The target is a 4Fe-4S ferredoxin-type domain-containing protein from Pseudomonadota.

Target sequence: MKYAITDKCVGCHACLLVCPSNAVFADPDNPKQFMIHPRRCTGCEDKFADPQCASICPVEEAIVNESAMAVNPLGSLTGIELRREC

Starting minibinder sequence: SPPPYPNEKYKSPKVIKRLRRRYRKYVKALEKLIKEIKKSKSKYKEDILIIAKRNKLDTLVGYLESVLANVSSVEEAIEIIEKYIKRIKKKLNQ

Computed backbone of the complex, before any changes:
Amino acid sequence: MKYAITDKCVGCHACLLVCPSNAVFADPDNPKQFMIHPRRCTGCEDKFADPQCASICPVEEAIVNESAMAVNPLGSLTGIELRREC
Amino acid sequence: SPPPYPNEKYKSPKVIKRLRRRYRKYVKALEKLIKEIKKSKSKYKEDILIIAKRNKLDTLVGYLESVLANVSSVEEAIEIIEKYIKRIKKKLNQ
């Protein structure tokens, strides 16, 4: 399974630090936006139960799978912020 | 430019140790930031960015800007960052 980074990315560099296949890079046109190289992404399936980029990413909906579904959906990381939307 | 082909084995114990060390270093940076924010006793959430830069935690600035956009107080920012630290620590203990 391959993963991608959405425009919710805040440029914190965390996913770059932990990607085991070095698939993460900064968007050359927007250095606060990171991207995943699809050919380099292995889905972390060899040694890890889950994608390492999503495990460390602090931003909900910033990491999506091949079905464009968020690995960290709204409310999954910050329970307090979910209630404020209302 | 991108690094060479990913022929490095992810299953190597050395690679796994290096990644866990990076996670631990990142957690320690966040914990240092929390400690310094609490010591400052600042009432202004914007001081969090200043504190981060003074402590050479510049890589956290993008994340902190996102946190600050979604909170109205220093206390709310601390709460969010502490939850993030706990999540990463759980991951390290797997």

Every structure here is computed, and every effect on binding is a prediction from how a model judges the interface, not a measurement.

The first trial is Tyr26Arg, and its predicted outcome, with the starting design as the point of comparison, is a gain in binding. On the binder's first helix, the tyrosine lies against target Ala14 and Ile56. Arginine keeps Ala14, lets go of Ile56 and hydrogen-bonds to the backbone of target Cys12, which suggests that this spot suits a long hydrogen-bond donor. Elsewhere, binder Lys83 gains a bond to the backbone of target Thr78. This variant becomes the running best.

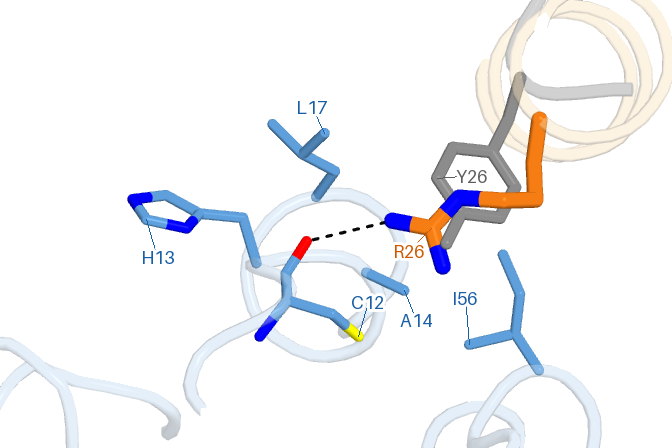
Tyr26Arg beside target Cys12, Ala14 and Ile56, with the old side chain gray, the new one orange and target residues blue. Here and below, any dashes link polar atoms that lie close in one sampled model; the text counts only contacts that most of the models share.

With Thr59His + Arg87Gln, the complex is predicted to hold far less tightly than with the running best. Binder Thr59, on the third helix, only grazes target Gly11 to His13, whereas Arg87, on the fourth, bonds to the backbone of target Ser55 and Cys57 and rests on Leu77. Glutamine may be too short to do the same, but the variant cannot be placed reliably, and either swap could be responsible.

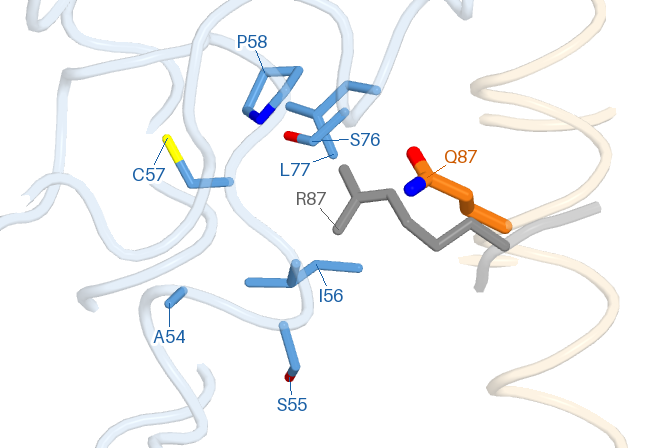
Arg87Gln, with target Ser55, Cys57 and Leu77.

Tyr84Trp probably makes no difference to predicted binding. Both rings, on the binder's fourth helix, sit against target Pro58 and donate a hydrogen bond to the backbone of Ile56. The larger indole also reaches target Cys12, but the binder shifts: its Arg22 picks up target His13, while its Leu19 loses target Val18 and Phe48. Gains and losses seem to cancel, and tyrosine stays.

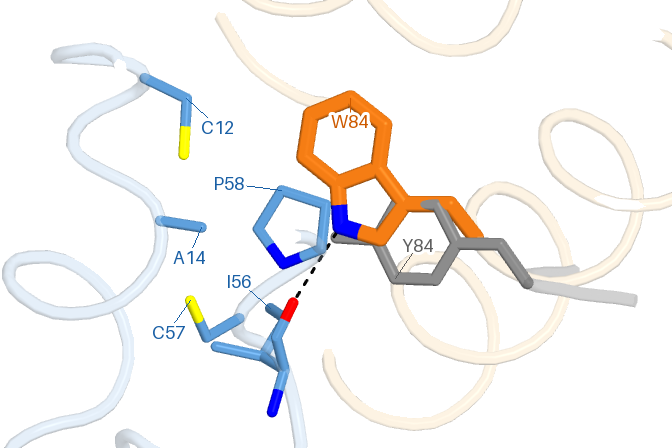
Tyr84Trp near target Cys12, Ile56 and Pro58.

The Leu19Ile + Ser66Leu + Lys83Arg variant is expected to bind more strongly. On the first helix, Ile19 adds target Pro20 to the Val18 and Phe48 that leucine touches. On the third, Leu66 meets target Val59 and Leu82, where serine has no lasting partner. On the fourth, Arg83 keeps the backbone bond to target Thr78 and now leans on that residue too. The pose adjusts, bringing binder Tyr10 onto target Pro20 and binder Lys11 into a salt bridge with target Asp46. Covering more nonpolar surface is a plausible reason, though no single swap can take the credit. All three carry forward.

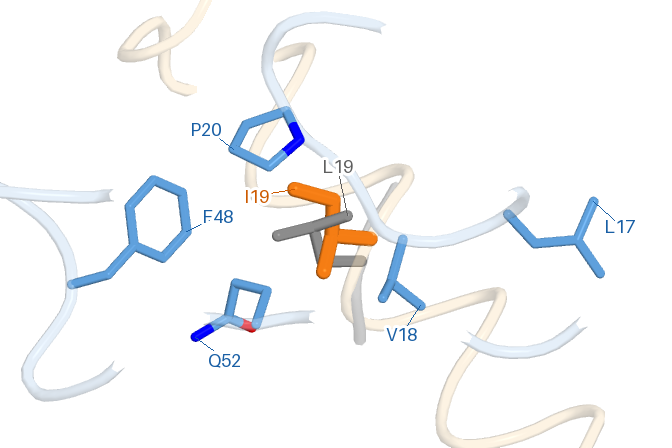
Leu19Ile among target Val18, Pro20 and Phe48.

For Tyr10Thr + Arg26Met + Thr59Tyr, the computed outcome against the running best is a wash. Tyr10, in the binder's N-terminal loop, covers target Pro20, Ser21 and Thr42, while threonine only brushes Asp46. Met26 retains target Ala14 but cannot bond to Cys12, and Tyr59 lies against target His13 as threonine does. Binder Lys11 also loses its salt bridge. The contacts don't explain the tie, unless the larger ring at 59 offsets the losses. None of these swaps is kept.

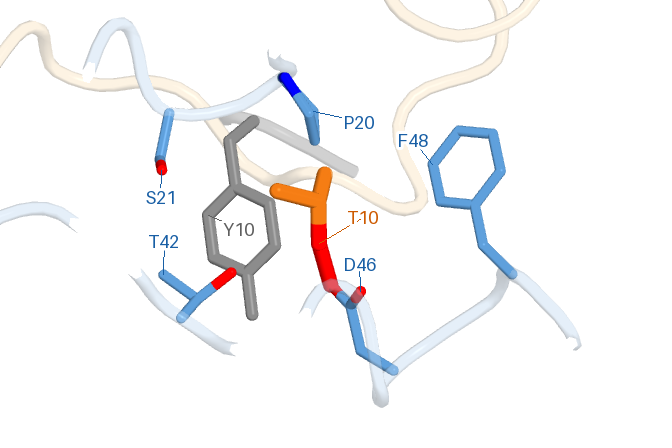
Tyr10Thr, with target Pro20, Ser21, Thr42 and Asp46.

The complex with the Ile19Leu + Arg87Lys variant is modelled as less tight than that of the running best. Leucine at 19 gives up target Pro20. Lys87 still reaches the target backbone, at Ala54 and Cys57 instead of Ser55 and Cys57, and binder Lys11 loses its salt bridge to target Asp46. A lysine amine may fit these carbonyls less well than a broad guanidinium, but the cost could equally lie at 19.

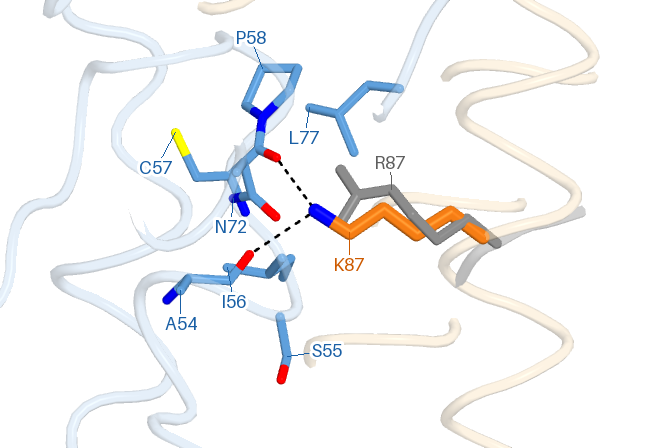
Arg87Lys beside target Ala54, Ser55, Cys57 and Leu77.

Lys11Ala probably leaves predicted binding unchanged. This loop lysine pairs with target Asp46 and runs alongside Lys47. Alanine gives up both and touches target Phe48, while binder Tyr10 moves against target Asp46. The salt bridge therefore looks dispensable, as ion pairs often are when water competes for them. The running best retains its lysine.

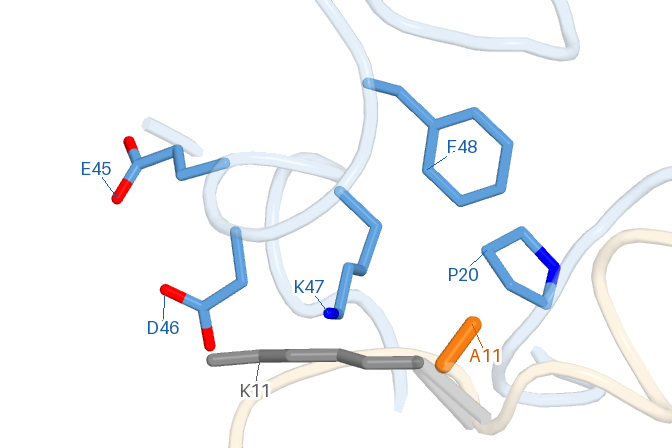
Lys11Ala near target Asp46, Lys47 and Phe48.

The Thr59Ser + Gly62Trp + Tyr84Val variant is predicted to bind far less strongly. In the running best, Thr59 touches target His13, Gly62 on the same helix skims target Val10, and Tyr84 engages target Ile56 and Pro58. The variant yields no trustworthy arrangement, so we can only reason from chemistry: valine has neither the tyrosine's reach nor its donor, and tryptophan may not fit where glycine sits.

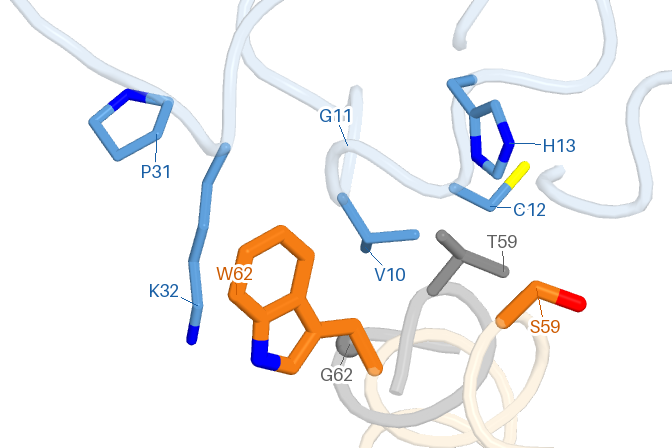
Gly62Trp and Thr59Ser, with target Val10, Gly11, Cys12 and His13.

The predicted outcome for Tyr10Arg + Leu66Phe + Arg83Gln, set against the running best, is a loss. Arg10 finds no stable partner, vacating the patch around target Pro20. Phe66 keeps target Val59 but trades Leu82 for Val10, and Gln83 preserves the backbone bond to target Thr78 without lying against it. A new salt bridge from binder Glu65 to target Lys32 apparently does not make up for the altered packing, though we cannot say which swap costs most.

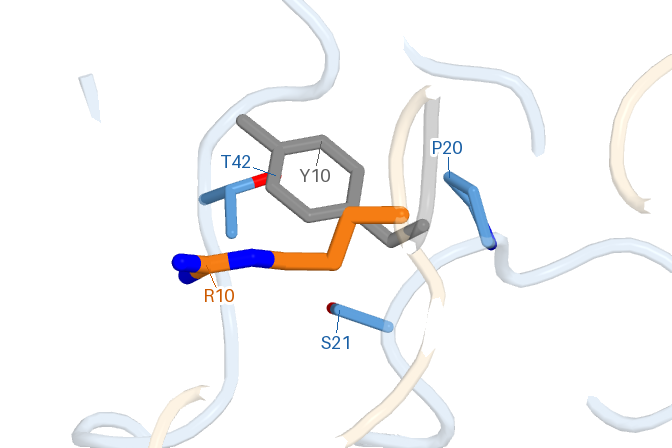
Tyr10Arg, shown with target Pro20, Ser21 and Thr42.

With Leu66Gln + Arg87Ile, the complex is expected to be far looser than with the running best. The variant has no dependable placement, so the old contacts are our only guide. Glutamine puts a polar amide where leucine meets target Val59 and Leu82, and an isoleucine side chain cannot donate to the backbone of target Ser55 and Cys57. Either mismatch could matter.

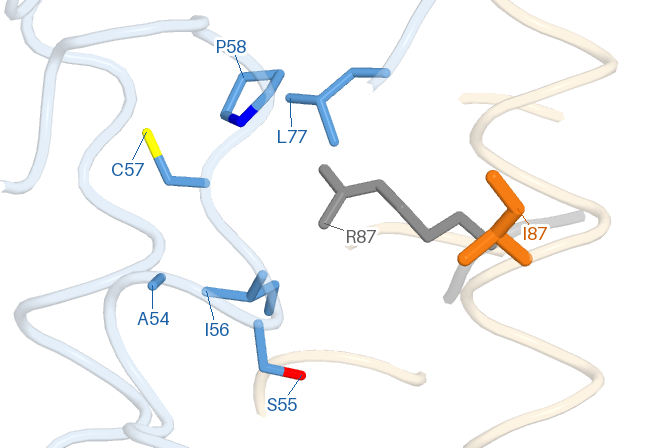
Arg87Ile laid onto the earlier design's pose, beside target Ser55, Cys57 and Leu77.

Lys91Phe probably impairs binding, as modelled. Near the end of the binder's fourth helix, lysine pairs with target Asp50 and rests on Ser55. Phenylalanine turns instead to target Val18 and Ile56, and binder Tyr23 loses its hydrogen bond to target Ser55. Since Tyr23 already occupies that nonpolar patch, the added ring may disturb its neighbor more than it helps.

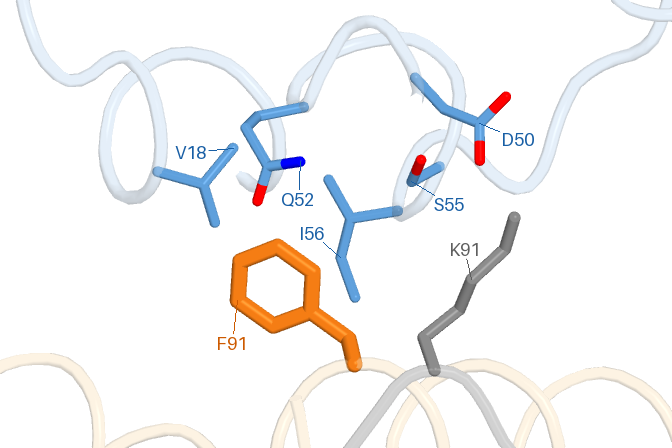
Lys91Phe among target Val18, Asp50, Ser55 and Ile56.

The Arg18Ser + Arg22Ser variant is predicted to bind about as strongly as the running best. Both positions are on the binder's first helix. Neither residue at 18 engages the target consistently, and Ser22 reproduces the arginine's contact with target Leu17, including the backbone hydrogen bond. Length and positive charge seem unnecessary here, but the swaps are not carried forward.

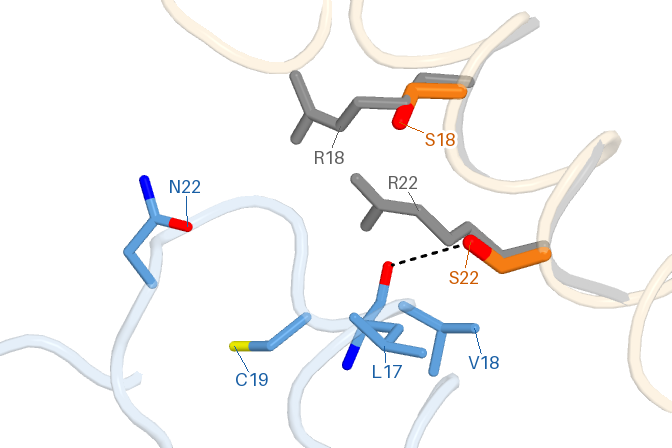
Arg22Ser and Arg18Ser, with target Leu17, Val18 and Asn22.

For Arg26Met + Leu66Glu, the computed outcome relative to the running best is a large loss. Met26 lacks the bond to target Cys12 and scarcely reaches Ala14. Glu66 leaves target Val59 and Leu82 for a glancing contact with Val10, and binder Asn70 comes off target Leu82 too. Because Met26 appears earlier in a neutral combination, a carboxylate facing a nonpolar patch is a natural suspect, although this trial does not isolate it.

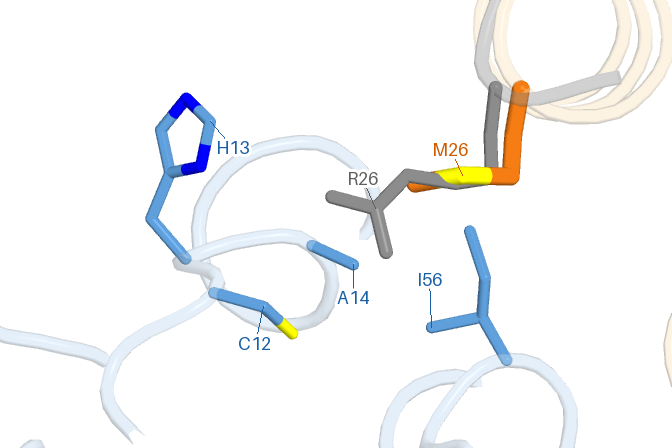
Arg26Met near target Cys12, His13 and Ala14.

The complex with the Ile19Arg + Asn70Glu + Arg83Leu variant is predicted to be much less tight than that of the running best. Arg19 keeps target Val18 and Pro20 but loses Phe48. Asn70, on the third helix, touches target Leu82 and bonds to the backbone of the target's own Arg83; glutamate does neither. Binder Leu83 still meets target Thr78 but cannot hydrogen-bond to it. The pose shifts, and binder Arg26 slips off target Ala14. Lost backbone bonds and a charge in a greasy site may both contribute.

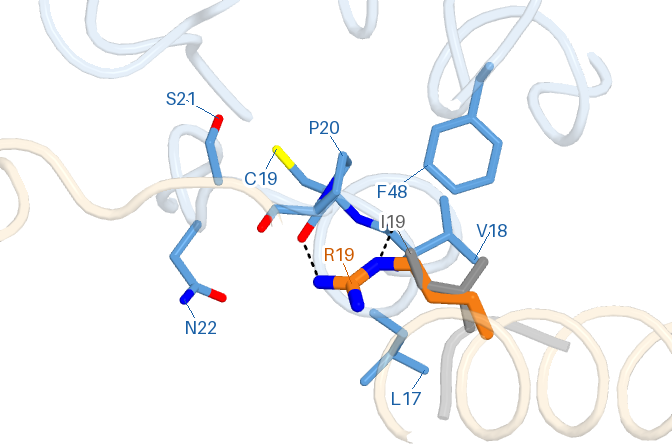
Ile19Arg among target Val18, Pro20 and Phe48.

Thr59Tyr + Lys91Gln probably improves binding, as modelled. Tyr59 lies against target His13 as threonine does, but an aromatic ring can offer the imidazole a broader face. Gln91 stays on target Ser55 while giving up the salt bridge to Asp50, and binder Ile80 gains contact with target Thr78. The contacts explain the gain only partly, and neither swap is tested alone. It does suggest that the earlier loss with Phe91 involves more than a missing charge. Both swaps enter the running best.

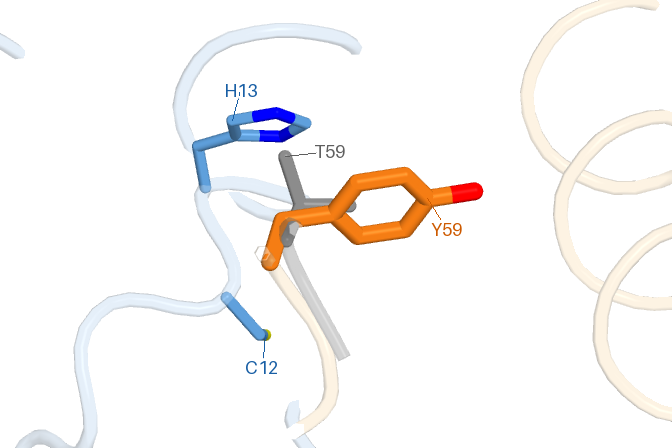
Thr59Tyr beside target Cys12 and His13.

The Arg26Met variant is expected to bind less strongly than this new running best. Methionine keeps target Ala14 but loses both the packing and the backbone bond at Cys12, and binder Ile80 parts from target Thr78. With the swap now isolated, we can infer that the arginine's polar tip matters. In the earlier wash, Tyr59 may have masked this cost. Arginine stays.

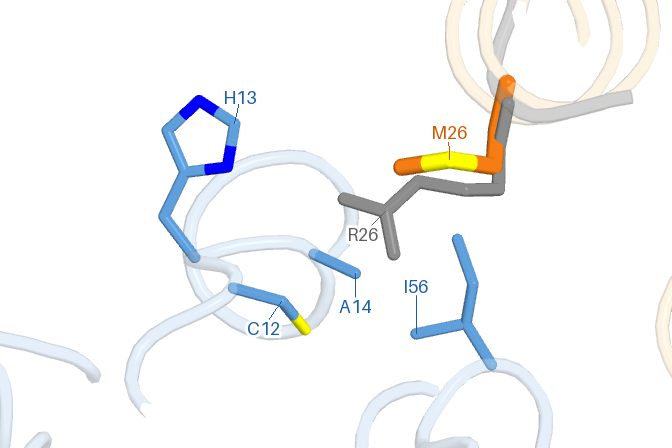
Arg26Met, with target Cys12, Ala14 and Ile56.

The best design overall carries Leu19Ile + Tyr26Arg + Thr59Tyr + Ser66Leu + Lys83Arg + Lys91Gln. Its interface is modelled with confidence, and it is predicted to bind far better than the starting design.

Final sequence: SPPPYPNEKYKSPKVIKRIRRRYRKRVKALEKLIKEIKKSKSKYKEDILIIAKRNKLDYLVGYLELVLANVSSVEEAIEIIERYIKRIKKQLNQ

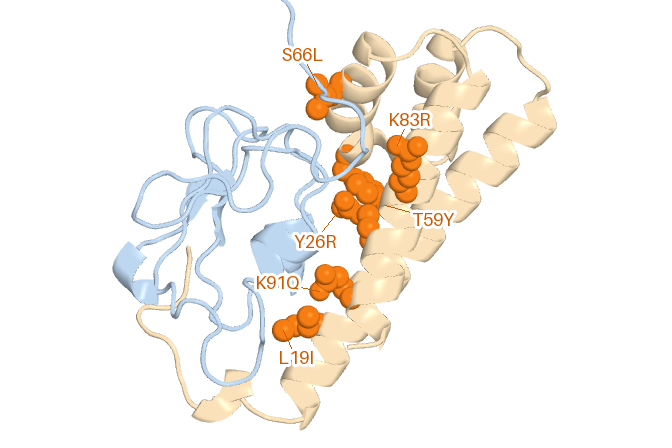
The whole final complex, with the target pale blue, the binder pale orange and the side chains that differ from the start as orange spheres.

The predictions favor a binder that offers hydrogen-bond donors to this target's backbone and covers the nonpolar patches in between. The clearest case is binder Arg26 reaching target Cys12. Combined swaps also support Arg87 against target Ala54, Ser55 and Cys57, Arg83 against target Thr78, and Asn70 against target Leu82 and Arg83. At binder position 84, an aromatic donor, tyrosine or tryptophan, serves target Ile56 and Pro58.

For packing, the favored designs put aliphatic side chains at binder positions 19 and 66: isoleucine on target Val18, Pro20 and Phe48, and leucine on target Val59 and Leu82. They also place Tyr59 against target His13 and a polar Gln91 by target Ser55, while Tyr23, never varied, covers target Val18 and Ile56. The binder's charges at 11, 18 and 22 appear optional.

The predictions argue against methionine at 26 and phenylalanine at 91. Less certainly, since these swaps come in combinations, they disfavor charge at 19 or 70, polar or acidic residues at 66, bulk at 62, and shorter side chains at 83, 84 or 87, especially those that cannot donate a hydrogen bond.